# A helical minibinder against an Actinomycetes carrier domain-containing protein

The surface covered by the binder centred on one helix of the target, a carrier domain-containing protein from Actinomycetes. This helix and its neighbours presented a largely hydrophobic patch bordered by acidic side chains, and the 69-residue starting design lay against it with three helices.

Target sequence: MDHVCDDPQGEHSVTTSERPPGPAPLAPPDEERVLAEIAALIVEVLGDYAPDPAEIRPETLFGDDLELESIDLVMLSGRLQERYGEQVNFAEFVASLEIDEVIELSVGRLVDHVLHSLGAAPEAGATPWS

Starting binder sequence: PSPSEIKKKIIIITLRIVAMKIANELLKEGKAKDIEDLIDKIYEKLKELDEELGDVFYEKIERKRRRNN

The two are predicted to dock like this:
Amino acid sequence: MDHVCDDPQGEHSVTTSERPPGPAPLAPPDEERVLAEIAALIVEVLGDYAPDPAEIRPETLFGDDLELESIDLVMLSGRLQERYGEQVNFAEFVASLEIDEVIELSVGRLVDHVLHSLGAAPEAGATPWS
Amino acid sequence: PSPSEIKKKIIIITLRIVAMKIANELLKEGKAKDIEDLIDKIYEKLKELDEELGDVFYEKIERKRRRNN
């Protein structure tokens, strides 16, 4: 009983040699990182009155919750530009808002503004299909 | 709510918007050397626009400086 071992599996190279997909920017780490960085800047601006940075959440309001005044917003604008560069202009963002939007401005909207200003959102849409 | 308290709230909101419009102009033109210079130049422009807005902003500057000693 002789059996010829023809193993066609040696020809089943089903492994694609296409490039592995790059890191998908779908993950929240960029949002969490930017939130933490912004929270740290807010704490620096508020000083002794600052909450614990971990208590600063996307739904936190600059006015009603943090009680930031005009000078605090100005200082934050300067610190944001120092941290992220000229493409992040918080003062321009706020200047474009309606009064109701300024009253209800949340930390999460600043996080989104920073992410969009740095261009991270368009790269997040890339599909690494081949 | 007293009329004085309503006026104070209006001034605070107005100051946020106007100060940030001035900050935007200064930052776009590269006319501020640092954050302290930015604050000083905003104060100067606020005072030119409206003495009360300038005075309220100046009080906030002084309050911040006293905390930092």

Binder helix 1 ran across target Ser70, Leu73 and Val74 and reached the region around target Ala91. Helix 2 covered target Val74 and Met75, while helix 3 lay beside target Glu69, Ser70 and Ile71. However plausible they seem, all structures and binding effects here were computed, not measured. Each variant was made from, and compared with, the best design at that point, called the incumbent.

## Around target Ser70 and Ile71

On helix 3, K64A in the binder was predicted to leave binding about as it was. Lys64 had formed a hydrogen bond to the backbone of target Val45 and a salt bridge with Asp72, and had rested against Ile71 and Met75. Alanine kept only the Ile71 contact. Binder Arg67 took up a salt bridge with target Asp72, which may have offset the loss. The incumbent kept Lys64.

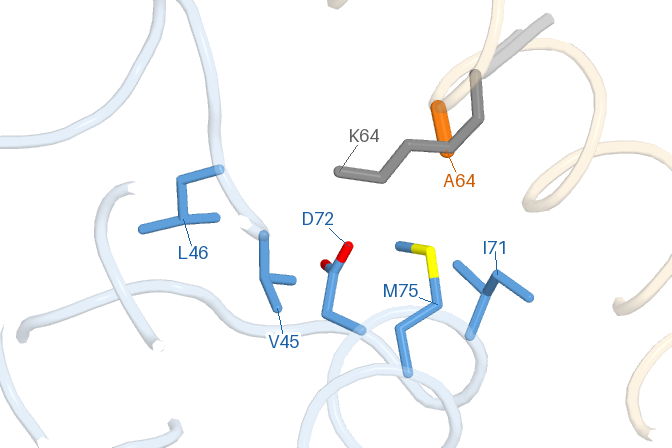
K64A, with the old side chain in gray, the new one in orange, and target Val45, Leu46, Ile71, Asp72 and Met75 in blue. Dashes in these pictures mark polar contacts in a single prediction; the text goes by what most predictions agree on, which may be fewer bonds.

A19I was evaluated next, and the resulting design was modelled as about as tight a binder as the incumbent. Ala19, on helix 1, only grazed target Ser70 and Val74, and the larger isoleucine did no more. A contact appeared between binder Ile13 and target Ile99 without evident benefit, and the mutation was not kept.

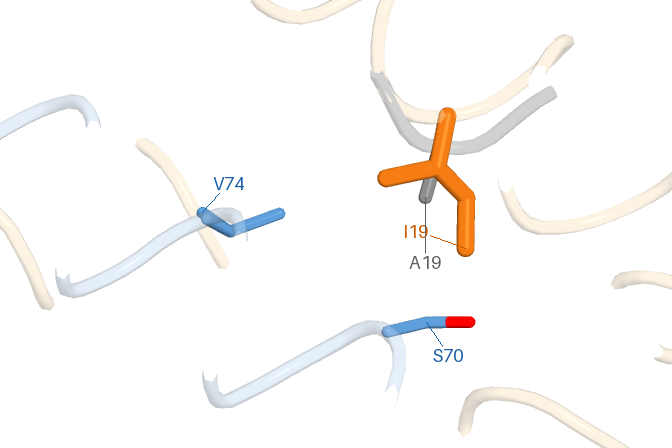
A19I beside target Ser70 and Val74.

Engineered into the incumbent, the F57S mutation greatly loosened predicted binding. Phe57, on helix 3, had lain against target Ser70 and Ile71, whereas the serine variant could not be placed reliably on the target. A small polar side chain probably could not replace the nonpolar surface of the ring. Phe57 stayed.

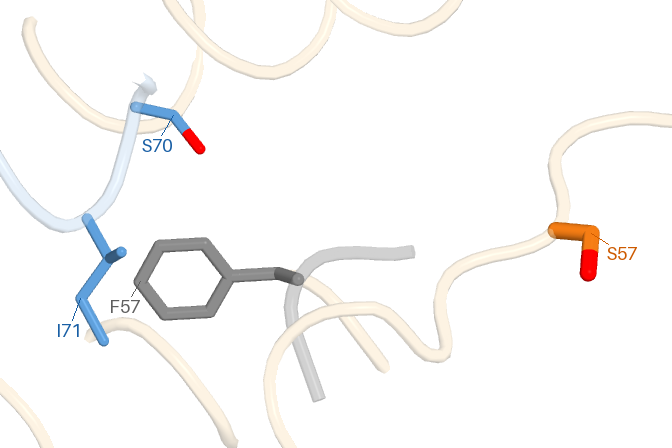
F57S, superimposed on the earlier design's pose, with target Ser70 and Ile71.

Against the target, the R16P variant was predicted to perform better than the incumbent. Arg16, on helix 1, had touched target Ser70 and Leu73, and proline retained only Ser70. Proline usually strains a helix, and the contacts did not explain the gain. One possibility was that removing a long, charged side chain from beside a hydrophobic surface helped. This variant became the incumbent.

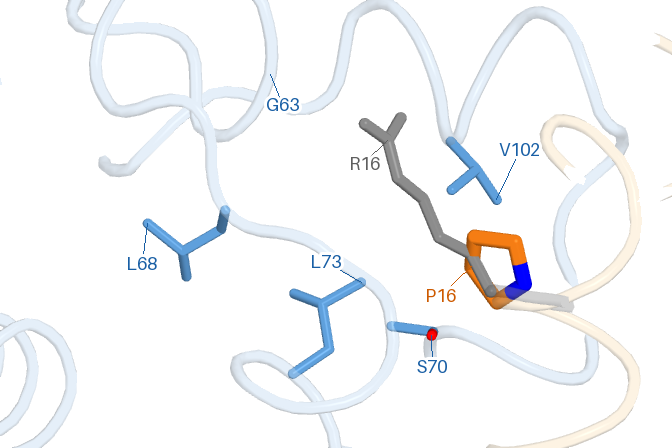
R16P among target Gly63, Leu68, Ser70, Leu73 and Val102.

## A binder loop and the acidic rim

In the loop before helix 3, D50K in the binder sharply weakened computed binding. Neither aspartate nor lysine held a steady contact with the target, so the interface offered no direct explanation. The charge reversal may have disturbed the binder's own fold. It was discarded.

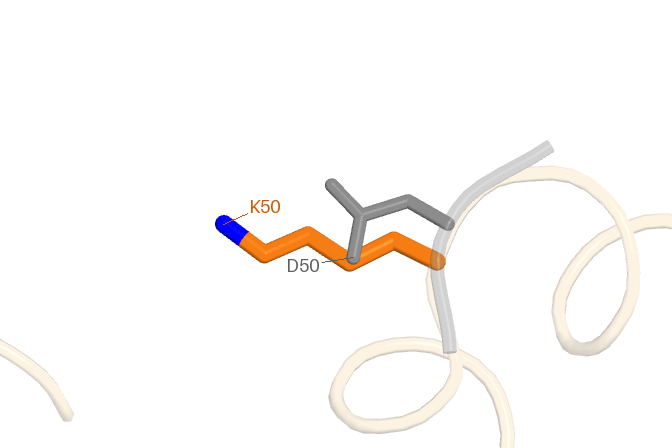
D50K, with no target residue near enough to be drawn.

The mutation evaluated next was K60L, which gave a tighter predicted binder than the incumbent. Lys60, on helix 3, had lain against target Glu69 and Ile71 and formed a salt bridge with Glu69. Leucine gave up the bridge but kept both neighbours, and binder Ile35 picked up a contact with target Glu82. Exposed salt bridges often contribute little, so nonpolar cover for target Ile71 may have been worth more. K60L was carried forward alongside R16P.

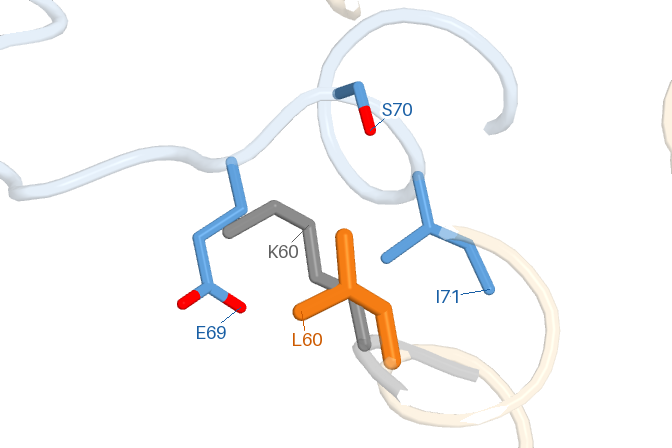
K60L beside target Glu69, Ser70 and Ile71.

## Along binder helix 1 and its neighbours

Introduced into the incumbent, A23I loosened modelled binding by a wide margin. Ala23, on helix 1, had only brushed target Ala91, and with isoleucine no dependable bound arrangement emerged. The site probably lacked room for a branched side chain, despite the light contact made by alanine. Ala23 was retained.

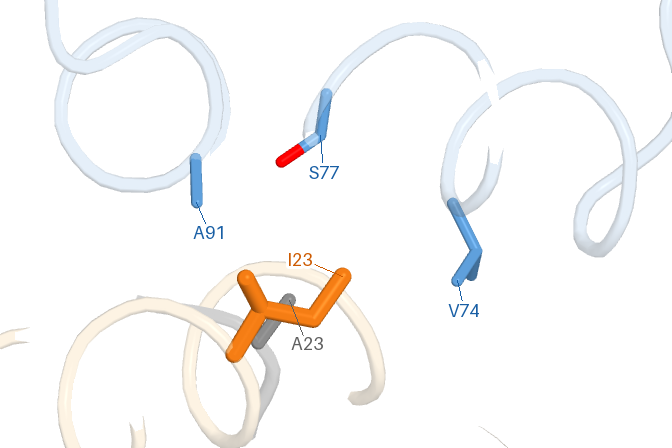
A23I near target Val74, Ser77 and Ala91.

The I13W+P16I+R63V variant performed on par with the incumbent in the predictions. On helix 1, Trp13 added target Val102 and Ile103 to the existing Ile99 contact, and Ile16 reached target Leu73 as well as Ser70. On helix 3, Val63 lost the salt bridge that arginine had made with target Glu69. Binder Lys21 also lost its hydrogen bond to the backbone of target Ala95. Gains and losses may have cancelled, and none of the mutations was kept.

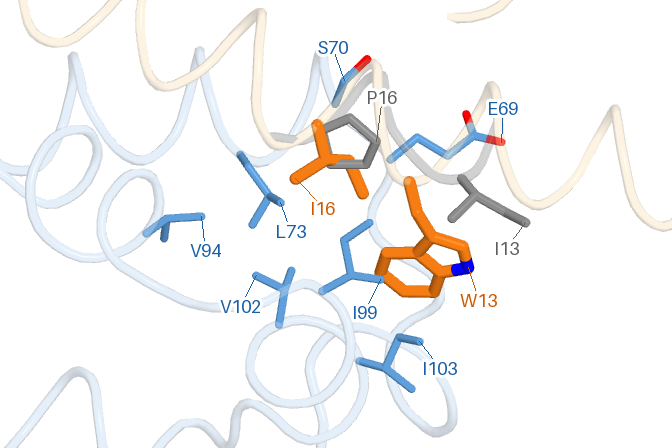
I13W and P16I with target Ser70, Leu73, Ile99, Val102 and Ile103 among their neighbours.

On helix 1, I12R in the binder left expected binding essentially unchanged. Neither side chain engaged the target consistently, which probably explained why a charge could replace a hydrophobic group here. The incumbent kept Ile12.

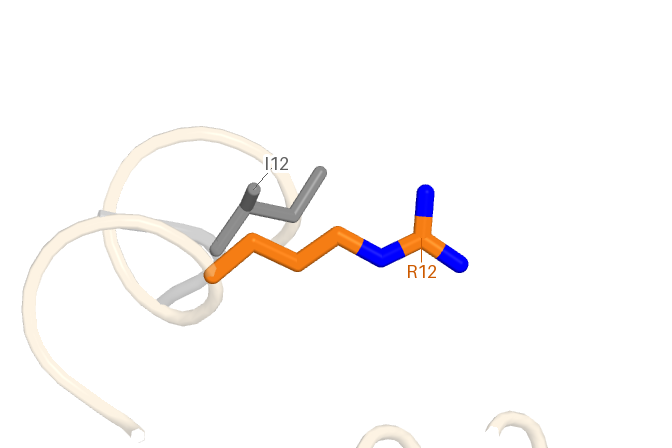
I12R, with no target residue within drawing range.

When N24A was evaluated, the result was predicted to bind about as tightly as the incumbent. Asn24, on helix 1, had hydrogen-bonded to target Asn89 and touched Ala91 and Glu92. Alanine kept these partners, bonding to Asn89 through its own backbone, so the amide side chain appeared dispensable. Binder Leu27 gained contact with target Ser77, while binder Lys21 lost its hydrogen bond to target Ala95. The incumbent stood.

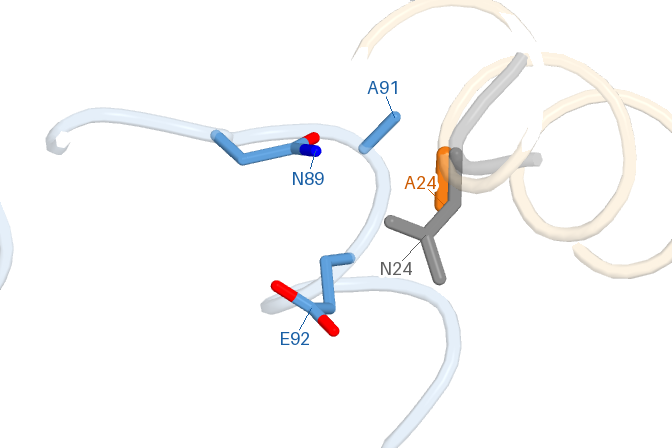
N24A beside target Asn89, Ala91 and Glu92.

Engineered together into the incumbent, N24A+I42V+D55E tightened predicted binding. Ala24 behaved as it had alone, with the same changes at binder Leu27 and Lys21. Val42, on helix 2, preserved isoleucine's contact with target Val74, and position 55, on helix 3, made no steady contact before or after. Binder Ala23 now met target Val74, suggesting that the smaller side chains allowed a closer fit. Since N24A alone had been neutral, no single mutation could be credited. All three were carried forward.

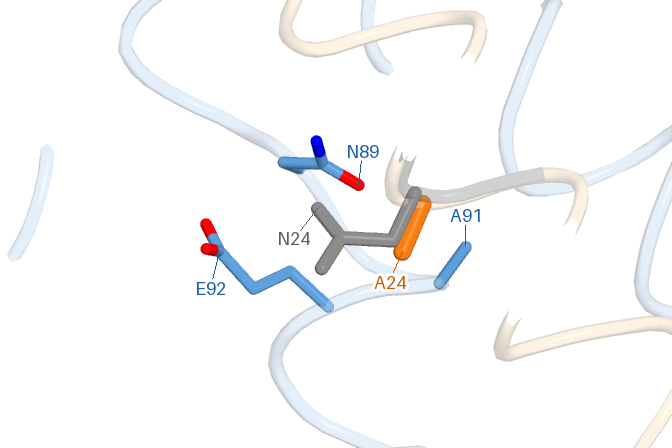
N24A within the combined variant, with target Asn89, Ala91 and Glu92.

## The hydrophobic centre and its periphery

Against the target, the M20Y+I35Y+I39K variant was computed to perform far worse than the incumbent. Met20, on helix 1, had nestled among target Leu73, Val74, Phe90, Ala91 and Val94. On helix 2, Ile35 had met target Met75, Gly78, Arg79 and Glu82, and Ile39 had covered target Ile71 and Met75. The variant yielded no trustworthy model of the complex. Crowding by the tyrosines or burial of the lysine could have been responsible, but the effects were not separable. The set was dropped.

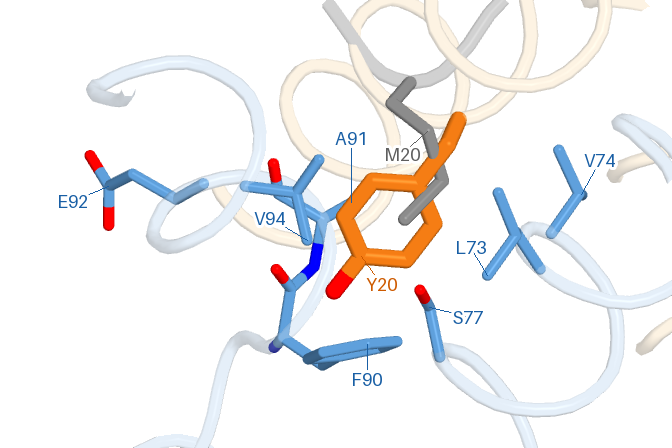
M20Y, overlaid on the earlier design's pose, with target Leu73, Val74, Phe90, Ala91 and Val94.

Away from the interface, K31L+E51P+N69Q in the binder left predicted binding much as it was. Positions 31 and 69 lay in loop regions and position 51 at the start of helix 3, where proline is generally easy to accommodate. None had a lasting target contact before or after, and the set was not adopted.

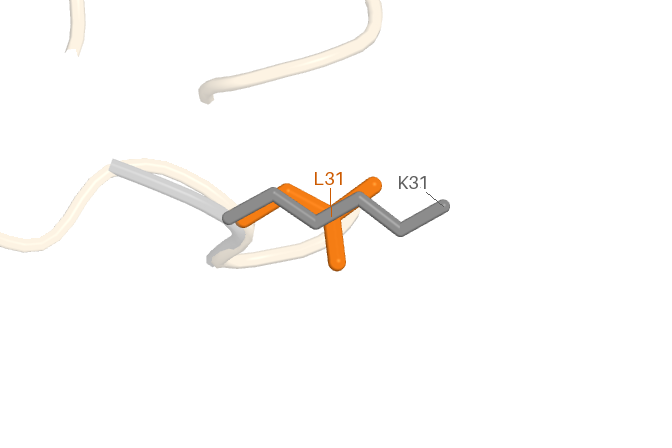
K31L, with no target residue close enough to show.

Evaluation of L15A+A24N+L60A gave a much looser predicted binder than the incumbent. On helix 1, Ala15 only skimmed target Ser70, where leucine had made full contact, and Asn24 restored the earlier hydrogen bond to target Asn89. Ala60 still met target Glu69 and Ile71, and binder Phe57 gained target Val74. Removing the nonpolar bulk of two leucines was a plausible cause, though neither mutation was tested alone. The incumbent was unchanged.

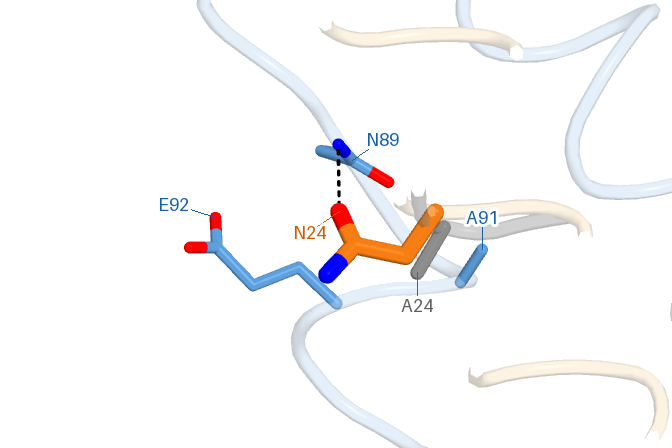
A24N beside target Asn89, Ala91 and Glu92.

Built into the incumbent, the I13L mutation roughly preserved modelled binding. In this incumbent, Ile13 on helix 1 had no persistent target contact, and leucine only just reached target Ile99 and Ile103. The position appeared peripheral, and isoleucine was kept.

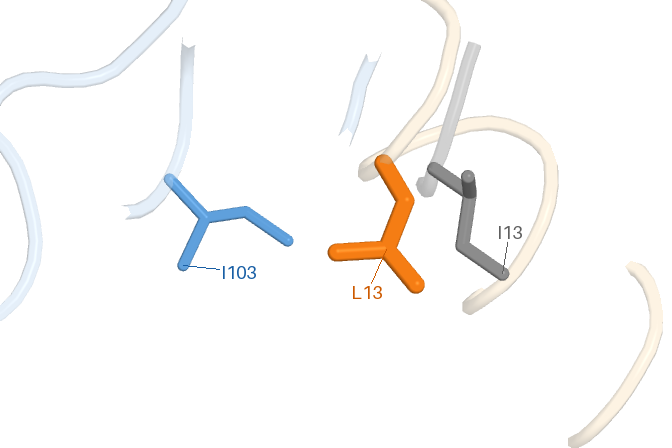
I13L near target Ile103.

## Along the target helix from Ser70 to Glu82

The F57T variant fared far worse than the incumbent in predicted binding. Threonine kept the contact with target Ile71 but lost Ser70, and binder Leu60 and Lys64 both lost their hold on target Ile71. Together with F57S, this suggested that the large ring helped seat helix 3 in a way that small hydroxyl-bearing side chains could not. Phe57 stayed.

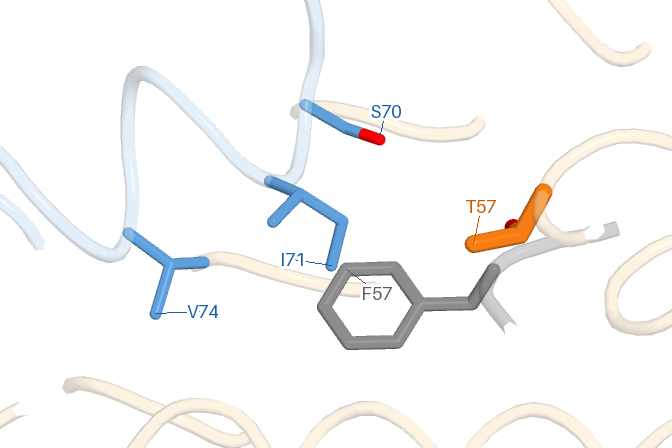
F57T with target Ser70, Ile71 and Val74.

Near the end of helix 1, L27M in the binder left computed binding about the same. Methionine touched target Ser77 and Gln81 just as leucine had, consistent with their similar size and nonpolar character. The backbone hydrogen bond from binder Ala24 to target Asn89 disappeared without apparent net cost. The mutation was not kept.

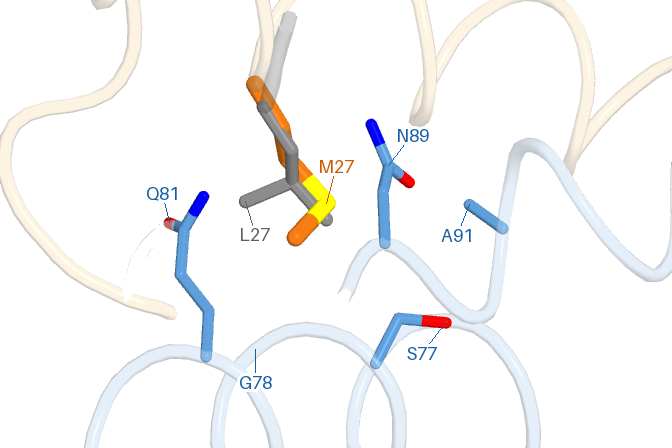
L27M among target Ser77, Gly78, Gln81, Asn89 and Ala91.

K45I was then evaluated, and the design was expected to bind about as tightly as the incumbent. This helix 2 position had no stable target contact with either residue, so the added hydrophobic surface probably had nothing on the target to cover. Lys45 remained.

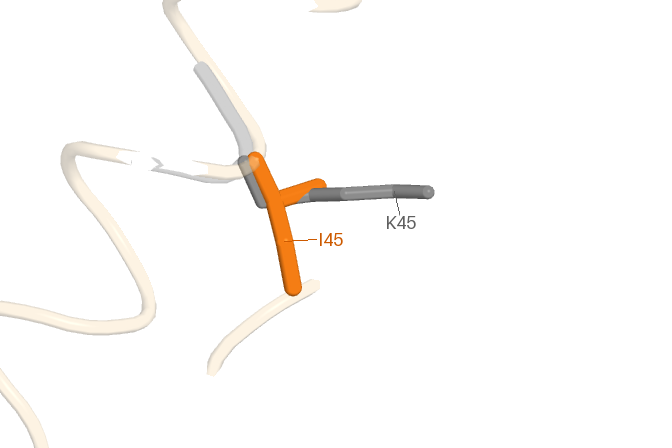
K45I, with no target residue near enough to appear.

Engineered into the incumbent, L15A+L38V+I39L greatly loosened predicted binding. Ala15 again scarcely reached target Ser70. On helix 2, Val38 nearly lost leucine's contact with target Val74, while Leu39 added Val74 to target Ile71 and Met75. Binder Phe57 also gained target Val74, but binder Ile35 lost target Gly78 and Glu82, hinting that helix 2 had shifted. Both variants containing L15A did poorly, which cast suspicion on it without isolating it. The set was rejected.

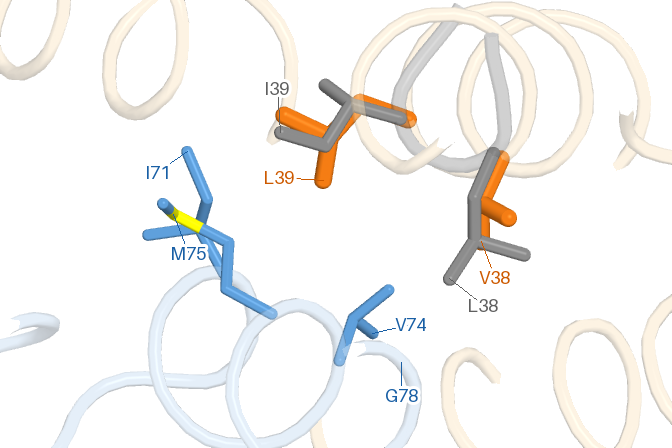
L38V and I39L with target Ile71, Val74, Met75 and Gly78.

## The interface as a whole

The best design carried R16P+N24A+I42V+D55E+K60L. It was predicted to bind far better than the starting design, and its interface was modelled with confidence.

Final binder sequence: PSPSEIKKKIIIITLPIVAMKIAAELLKEGKAKDIEDLIDKVYEKLKELDEELGEVFYELIERKRRRNN

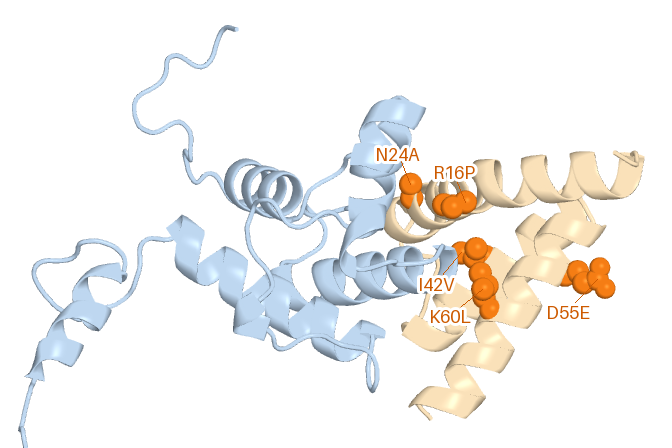
The final complex, with the target in pale blue, the binder in pale orange and the side chains that differ from the start as orange spheres.

The predictions favored close, nonpolar coverage of target Ser70, Ile71, Val74 and Met75. The clearest single-residue evidence supported the large aromatic Phe57 and the small Ala23 of the binder. Flexible Met20 and aliphatic Leu15, Ile35, Leu38 and Ile39 filled out the modelled core, although they were only mutated in combinations. Around that core, the predictions preferred proline to arginine at binder position 16 and leucine to lysine at 60, and they favored Ala24, Val42 and Glu55 as a set.

At the acidic rim, binder Lys28, Arg63 and Lys64 paired with target Glu92, Glu69 and Asp72, respectively, but the salt bridges that were probed appeared replaceable. Extra bulk at binder positions 13 and 19 brought no evident gain. The predictions argued against small polar residues at 57, a bulky branched residue at 23 and charge reversal at binder Asp50, even though that residue had no steady target contact. They also disfavored combinations that trimmed the interface leucines or put tyrosines and a lysine into the hydrophobic centre.